# Designing a minibinder against a YbjN domain protein

A phenylalanine sits beside a tryptophan near the end of the target, a YbjN domain-containing protein from Pseudomonadota. Two helices of a 90-residue minibinder meet around it and extend across the neighboring strands and loops.

Target: MDSSDFIQVSDLRSLDKAIRKLGIEAIEGVENGVPVLTVTIGRTLFMATIHNQCLKLMYRLRESDQPGGVDFSNKWNMYNFMGTLIPFTDGYAMKHETLVSNGIVAGNLKDTLTCFAQSISKFQNEWFTLTT

Starting binder: SEKERLKKALEIINRAMDELLEWAAEEADDPEEYIRFHKVIHEGIKGIQIALKKKIKNGKKVKLDEDLKKSIVEELKKKVRKFREEYLKQ

Backbone model:
């Protein structure tokens, strides 16, 4: 697959084929009863799906005894463009959404997935070493 | 300092995870099984991260050495093997 190729990613199956042609490992799975792709890049593992004509990427960190930090999340969102950090009562979620209603360039799909994986790694490092 | 001890712990956990993922790639029969192993390892690593971060922030003495890395690797290898055994029974 050439990085300049224009591709249609309109559903989970077409997304799976595209991701695999990019050389990225993914399998079909289920999250809360909803079919998704589980994607791995390096040490990271996250979910990908097509919903409302958007590519949706999601990562979840659950800390059952501590809510996610609002100030940490706000600062993250001010300085990081790939991956919106959302604090929950039991931890965090990171998500990225982009419109693919008219397709996507293959190189941009690859860059989106790899940048999201890099953001997950950066978040995990900053979260783990946070001293407040 | 607390931050320095957290950084040392993170380095050990990351090295353990790298070793586990390399091992899982050799153990898996195909890419789908590798991703399933990765998921088990990922969940185990998250649990260890949470527990170790709490111990360090509470000022508990934790030896941040190669023995810690080895114990993490062996613990999660056991979880992957148990997962494989239960999966093959289906």
């Amino acid at each position: 697959m050439d990085s300049s190729d224009f591709i249609q990613v309109s559903d989970l199956r077409s997304l799976d084929k595209a991701i695999r042609k990019l050389g990225i490992e993914a399998i079909e799975g289920v999250e809360n009863g909803v079919p998704v792709l589980t994607v791995t890049i390096g040490r990271t593992l996250f979910m990908a799906t097509i919903h409302n004509q958007c590519l949706k990427l999601m990562y979840r960190l659950r800390e059952s005894d501590q809510p996610g930090g609002v100030d940490f999340s706000n600062k993250w969102n001010m300085y990081n463009f790939m991956g919106t950090l959302i604090p929950f009562t039991d931890g965090y979620a990171m998500k990225h959404e982009t419109l693919v209603s008219n397709g996507i360039v293959a190189g941009n799909l690859k860059d989106t997935l790899t940048c999201f994986a890099q953001s997950i790694s950066k978040f995990q490092n900053e979260w783990f070493t946070l001293t407040t | 300092s607390e931050k320095e001890r957290l950084k040392k712990a993170l380095e050990i956990i990351n090295r353990a995870m790298d070793e586990l993922l390399e091992w899982a790639a050799e153990e898996a029969d195909d890419p789908e099984e590798y991703i399933r192993f990765h998921k088990v390892i990922h969940e185990g690593i998250k649990g260890i991260q949470i527990a170790l971060k709490k111990k360090i922030k509470n000022g508990k003495k934790v030896k941040l050495d190669e023995d810690l890395k080895k114990s993490i690797v062996e613990e999660l290898k056991k979880k992957v093997r148990k997962f494989r055994e239960e999966y093959l029974k289906q």

All structures, and every verdict on binding, are computed rather than measured. Each round alters the template, the best design so far. Substituted residues are always the binder's, and the partners they touch are the target's.

## Round 1

Q: Binder E2 touches target T131, N14 touches R43, and K53 lies against W127 and F128, hydrogen-bonding to the W127 backbone. What do E2L, N14L and K53R do?

A: They are predicted to be beneficial, and become part of the template. Both leucines keep the old partners, while R53 adds backbone hydrogen bonds to F128 and L130. Arginine's multiple donors may explain the gain, though no substitution is tested alone.

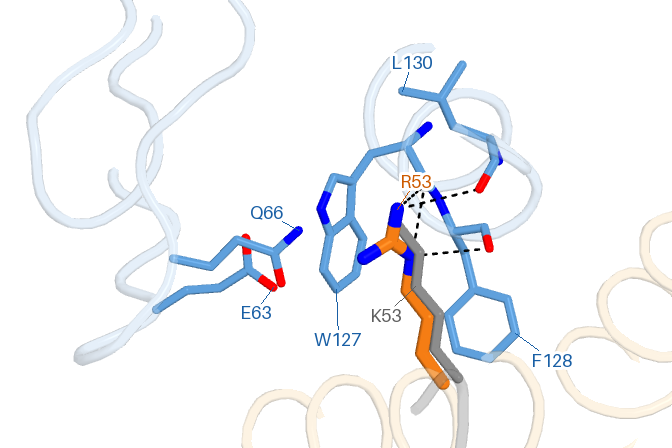
K53R, with the old side chain gray, the new one orange, and target residues including W127, F128 and L130 blue. Dashes in these pictures mark polar contacts in a single prediction; the description keeps to bonds found in a majority of the models.

## Round 2

Q: A9 and L10 touch target F128, L10 also meets N125, and K57 rests on T131 while bonding to the L130 and T132 backbones. How do A9F, L10Y and K57M fare?

A: Predicted affinity is much lower. Y10 reaches Q124, but M57 forfeits the hydrogen bonds, binder L6 and I13 leave F128, and binder Q49 leaves W127. The added rings may together crowd F128.

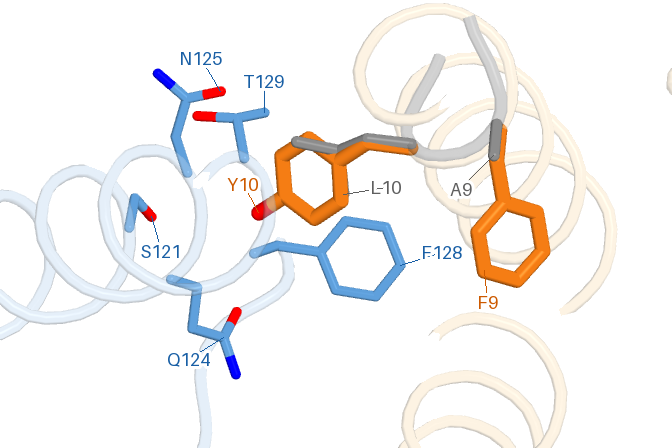
L10Y and A9F near target Q124, N125 and F128.

## Round 3

Q: L6 lies against target F128 and T129, and K57 bonds to the target's tail. What about L6F and K57R?

A: The pair scores below the template. F6 adds T131, and R57 bonds to the L130 and T131 backbones. These contacts do not explain the decline.

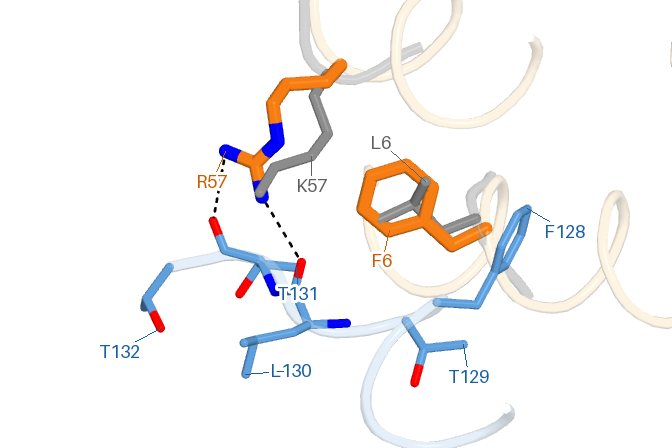
L6F and K57R along target F128 through T132.

## Round 4

Q: A9 touches target F128, L14 touches R43, and K54 forms a salt bridge with D65. What follows from A9R, L14I and K54H?

A: The set is predicted to be strongly deleterious. The binder cannot be placed reliably, so crowding at F128 and a lost salt bridge are only guesses at the cause.

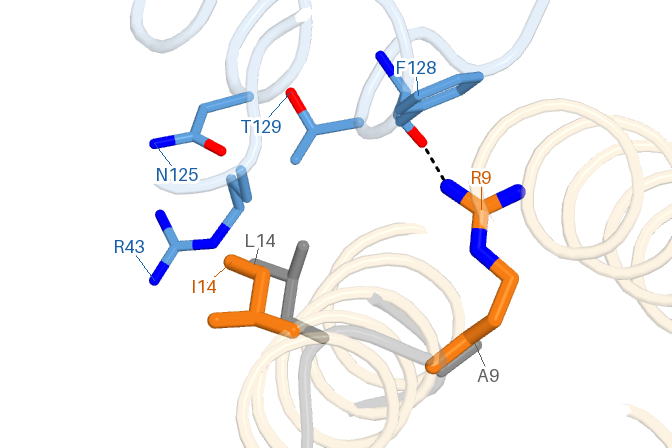
A9R and L14I with target R43 and F128.

## Round 5

Q: K3 meets target T131, and L6 spans F128 and T129. What is the effect of K3A and L6M?

A: They are predicted to destabilize the complex. A3 only grazes T131, and M6 keeps T129 but loses F128. Branched leucine may fit that ring better than flexible methionine.

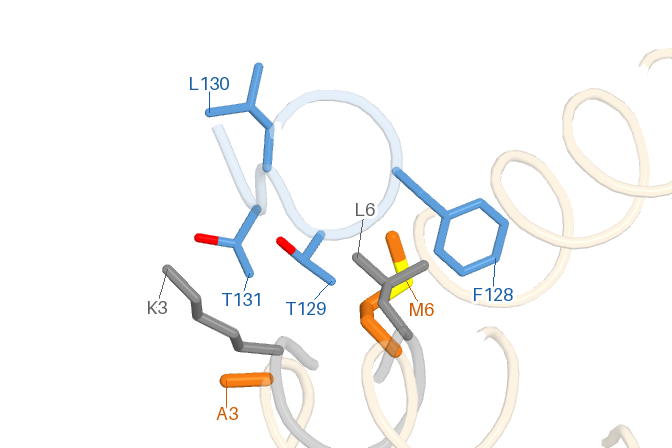
L6M and K3A beside target F128, T129 and T131.

## Round 6

Q: With L6 on target F128 and T129, and L14 on R43, how do L6F and L14M compare?

A: Predicted affinity is lower. M14 keeps R43 and F6 adds L130 and T131, but binder K57 loses its hold on those same two residues. The larger ring may displace the tail.

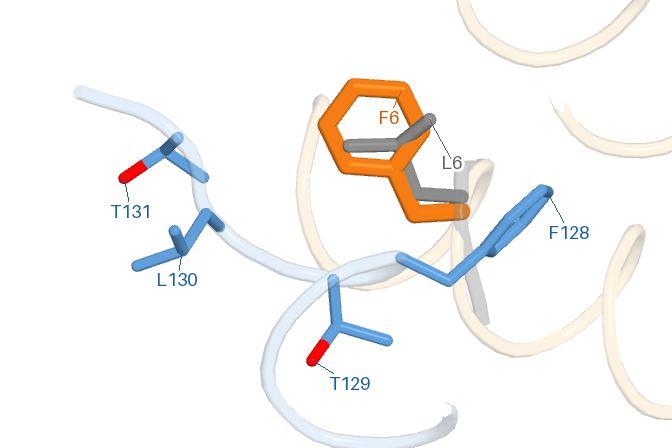
L6F with target F128 through T131.

## Round 7

Q: W23 has no stable partner, K46 touches target L61 and bonds to the R60 backbone, and K54 pairs with D65. What happens with W23F, K46E and K54R?

A: This design scores above the template and replaces it. E46 keeps L61 and trades the backbone bond for one to Y59, R54 retains D65, and F23 remains without a partner. An acid may suit the neighborhood of target R60 and R62, but the credit cannot be divided.

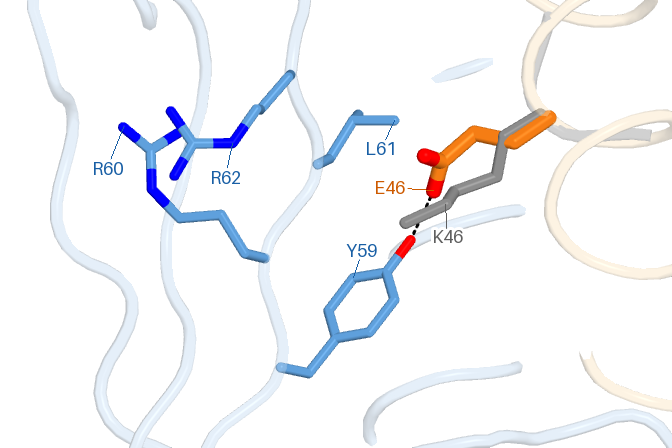
K46E beside target Y59, R60, L61 and R62.

## Round 8

Q: Binder A25 makes no lasting contact, while Q49 lies against target W127 and F128. What do A25R and Q49M bring?

A: Predicted affinity is higher, and both are carried forward. R25 forms a salt bridge with target E25, and M49 keeps both rings. Binder K7 also gains T129, and binder E46 settles against Y59. The new charge pair and a less polar neighbor for the rings could each contribute.

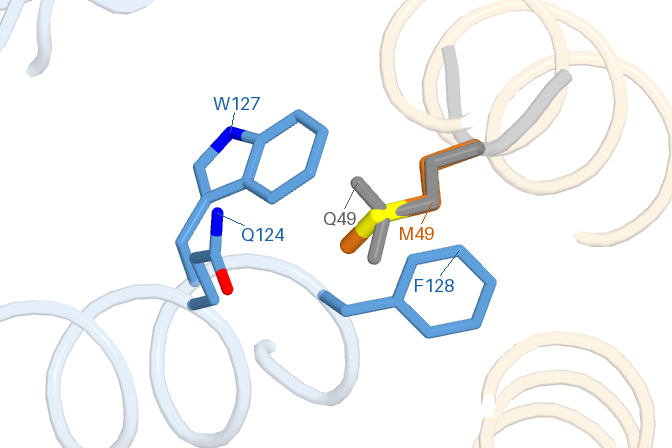
Q49M near target Q124, W127 and F128.

## Round 9

Q: K3 touches target T131, I35 covers E25, A26 and I27, and K57 holds L130 and T131. Where do K3H, I35V and K57E lead?

A: They are predicted to be neutral, so the template stays. E57 merely brushes L130, but H3 bonds to the T129 backbone and V35 adds T40. Elsewhere, binder E32 pairs with target R20, while binder R36 leaves I27. Gains and losses may cancel.

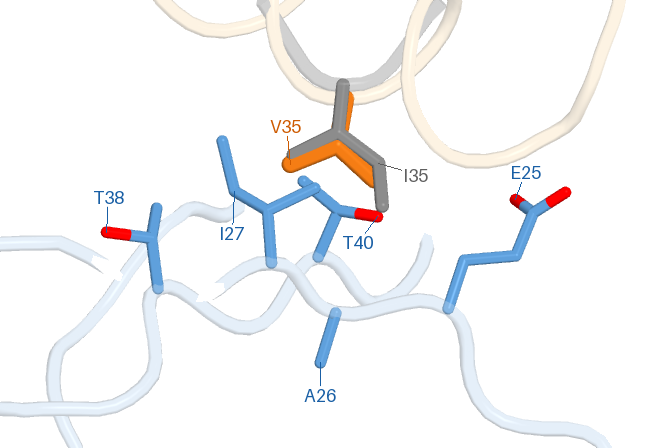
I35V with target E25, A26, I27 and T40.

## Round 10

Q: K7 touches target T129, A9 touches F128, and L21 touches R43. How do K7L, A9L and L21V perform?

A: They are predicted to be harmful. L7 and L9 keep their partners, but the shorter V21 loses R43, and binder H38 loses its bond to that backbone. Binder K3 leaves T131 and L6 leaves F128, suggesting a looser fit in both regions.

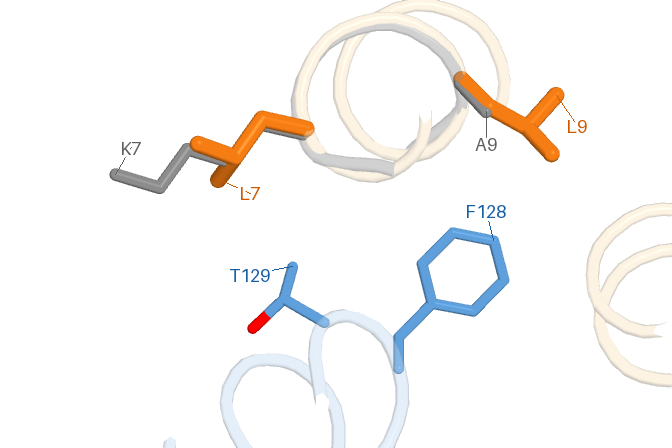
K7L and A9L beside target F128 and T129.

## Round 11

Q: A9 touches target F128, and R25 pairs with target E25. R53 now pairs with E63 and bonds to the W127 and F128 backbones. What of A9K, R25H and R53H?

A: The result scores below the template. K9 keeps F128, but both salt bridges vanish. H53 stays on the rings and bonds to the L130 backbone instead, while binder H38 and K57 lose backbone bonds. The thinner polar network is a plausible cause.

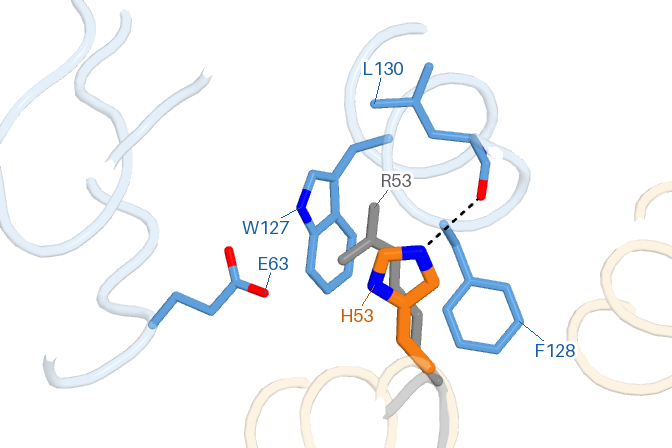
R53H among target E63, W127, F128 and L130.

## Round 12

Q: Y34 touches target E25, I35 covers E25 through I27, and G47 has no consistent partner. What comes of Y34F, I35V and G47D?

A: Predicted affinity is about the same, and none is kept. F34 retains E25, V35 adds T40, and D47 finds no partner. Binder H38 gains L45 and a hydrogen bond to T40. The tyrosine hydroxyl appears dispensable.

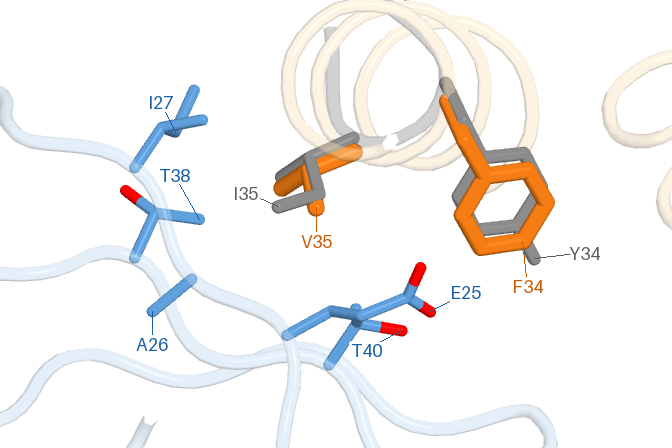
I35V and Y34F near target E25, I27 and T40.

## Round 13

Q: I35 covers target E25 through I27, whereas F37 and I45 lack stable partners. What do I35V, F37M and I45T do?

A: They are predicted to be harmless, and the template stands. V35 keeps the same partners, while M37 and T45 gain none. Valine seems large enough for this patch.

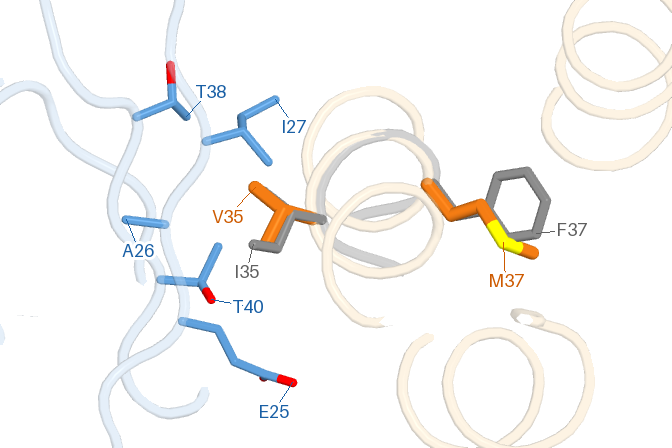
I35V and F37M with target E25, A26 and I27.

## Round 14

Q: E32 touches target I27, and R53 engages E63, W127 and F128. How does the complex respond to E32I and R53H?

A: The pair is predicted to destabilize it. I32 keeps I27, but H53 holds only F128. Binder K7 leaves T129, and binder K57 loses its L130 bond. As in round 11, histidine probably lacks arginine's reach and charge.

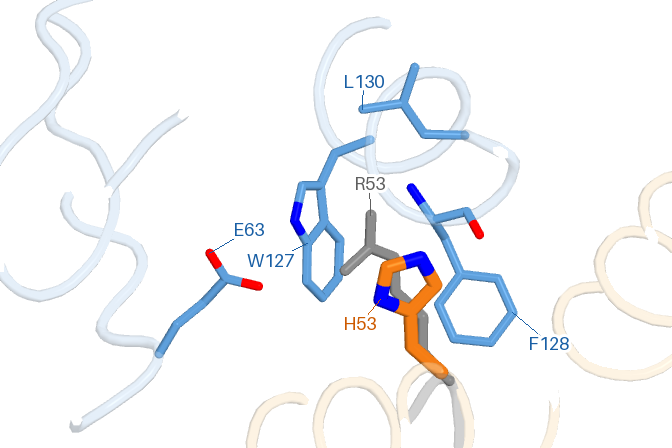
R53H beside target E63, W127 and F128.

## Round 15

Q: Y34 rests on target E25, R54 pairs with D65, and N58 makes no lasting contact. What about Y34F, R54K and N58A?

A: The design scores level with the template and is set aside. F34 keeps E25, K54 keeps the salt bridge, and A58 stays unengaged. Either basic side chain seems to satisfy D65.

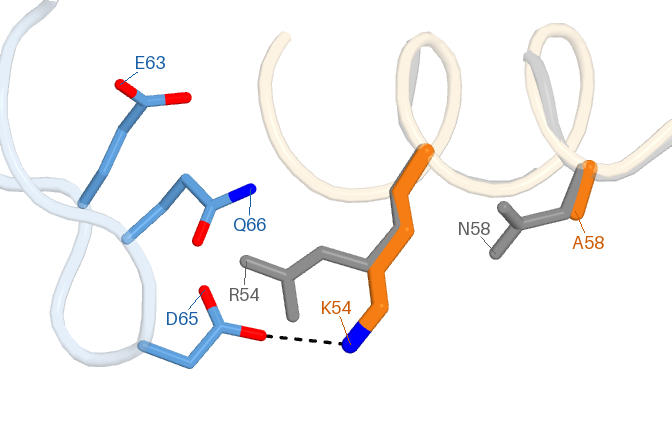
R54K and N58A near target E63, D65 and Q66.

## Round 16

Q: H42 touches target L45, M49 lies against W127 and F128, and R54 pairs with D65. What results from H42L, M49Y and R54H?

A: Predicted affinity is far lower. L42 keeps L45, and Y49 adds a bond to the Q124 backbone. However, H54 loses D65, binder I50 leaves W127, and packing against target Y59 and T129 thins. Tyrosine's bulk, the missing charge, or both may be responsible.

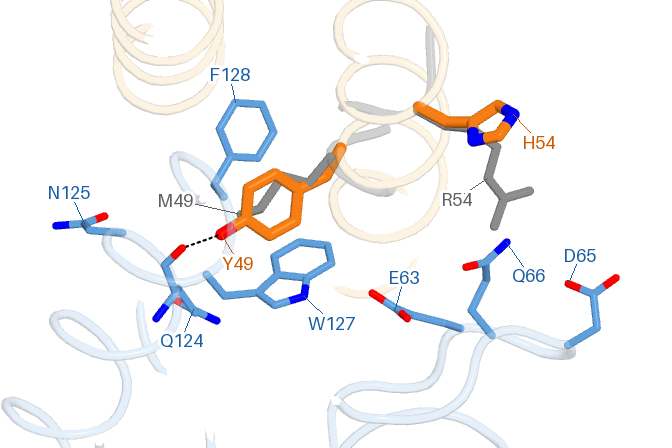
M49Y and R54H with target D65, Q124, W127 and F128.

## Round 17

Q: L10 touches target N125 and F128, L14 touches R43, and Y34 touches E25. How do L10Y, L14W and Y34R fare?

A: They are predicted to be neutral and are not adopted. Y10 and W14 reach Q124, and Y10 bonds to the N125 backbone. R34 takes the E25 salt bridge from binder R25, while R43 loses binder M17 and its bond with binder H38. These look like even trades, suggesting that Y10 alone does not explain round 2.

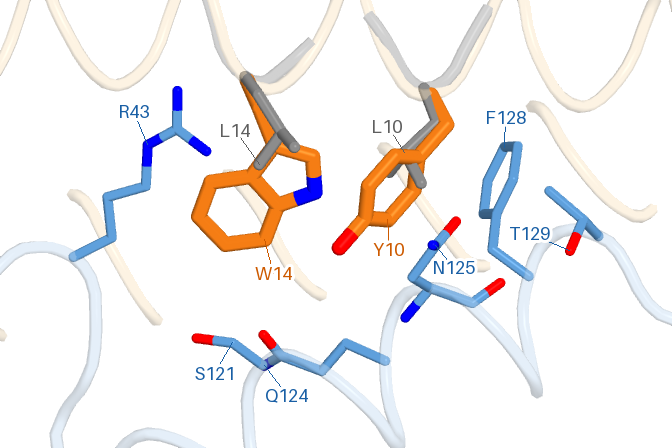
L10Y and L14W near target R43, Q124, N125 and F128.

## What the target wants

The best design comes from round 8 and scores far above the start, with a confidently predicted interface. It carries E2L, N14L, W23F, A25R, K46E, Q49M, K53R and K54R.

Final binder: SLKERLKKALEIILRAMDELLEFAREEADDPEEYIRFHKVIHEGIEGIMIALRRKIKNGKKVKLDEDLKKSIVEELKKKVRKFREEYLKQ

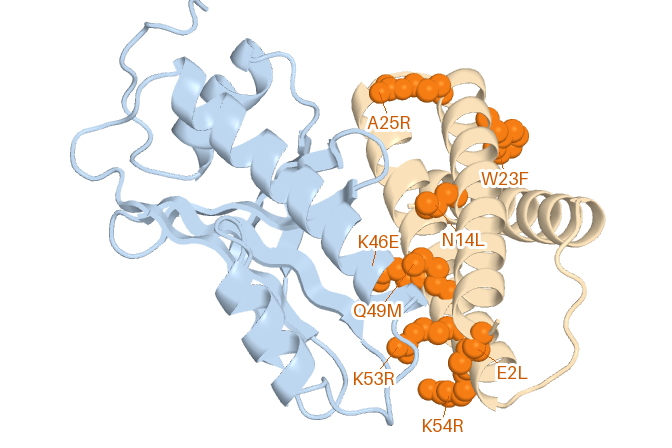
The final complex, with the target pale blue, the binder pale orange, and side chains that differ from the start as orange spheres.

The predictions favor a nonpolar cradle of modest side chains around target W127 and F128, built from binder L6, A9, L10, I13, M49 and I50. Around target R43, they favor binder L14, M17 and L21 for packing, D18 for charge, and H38 for a backbone hydrogen bond.

They also favor long, basic side chains facing the target's acids: binder R25 at E25, R53 at E63, and arginine or lysine at position 54 for D65. Binder E46 bonds to target Y59, and binder K57 to the tail's backbone. Binder positions 34 and 35 appear more forgiving.

The predictions argue against enlarging binder A9, replacing L6 with phenylalanine or methionine, and placing histidine at 53 or 54. Each recurs in designs with lower predicted affinity, but always alongside other substitutions, so each warning remains an inference.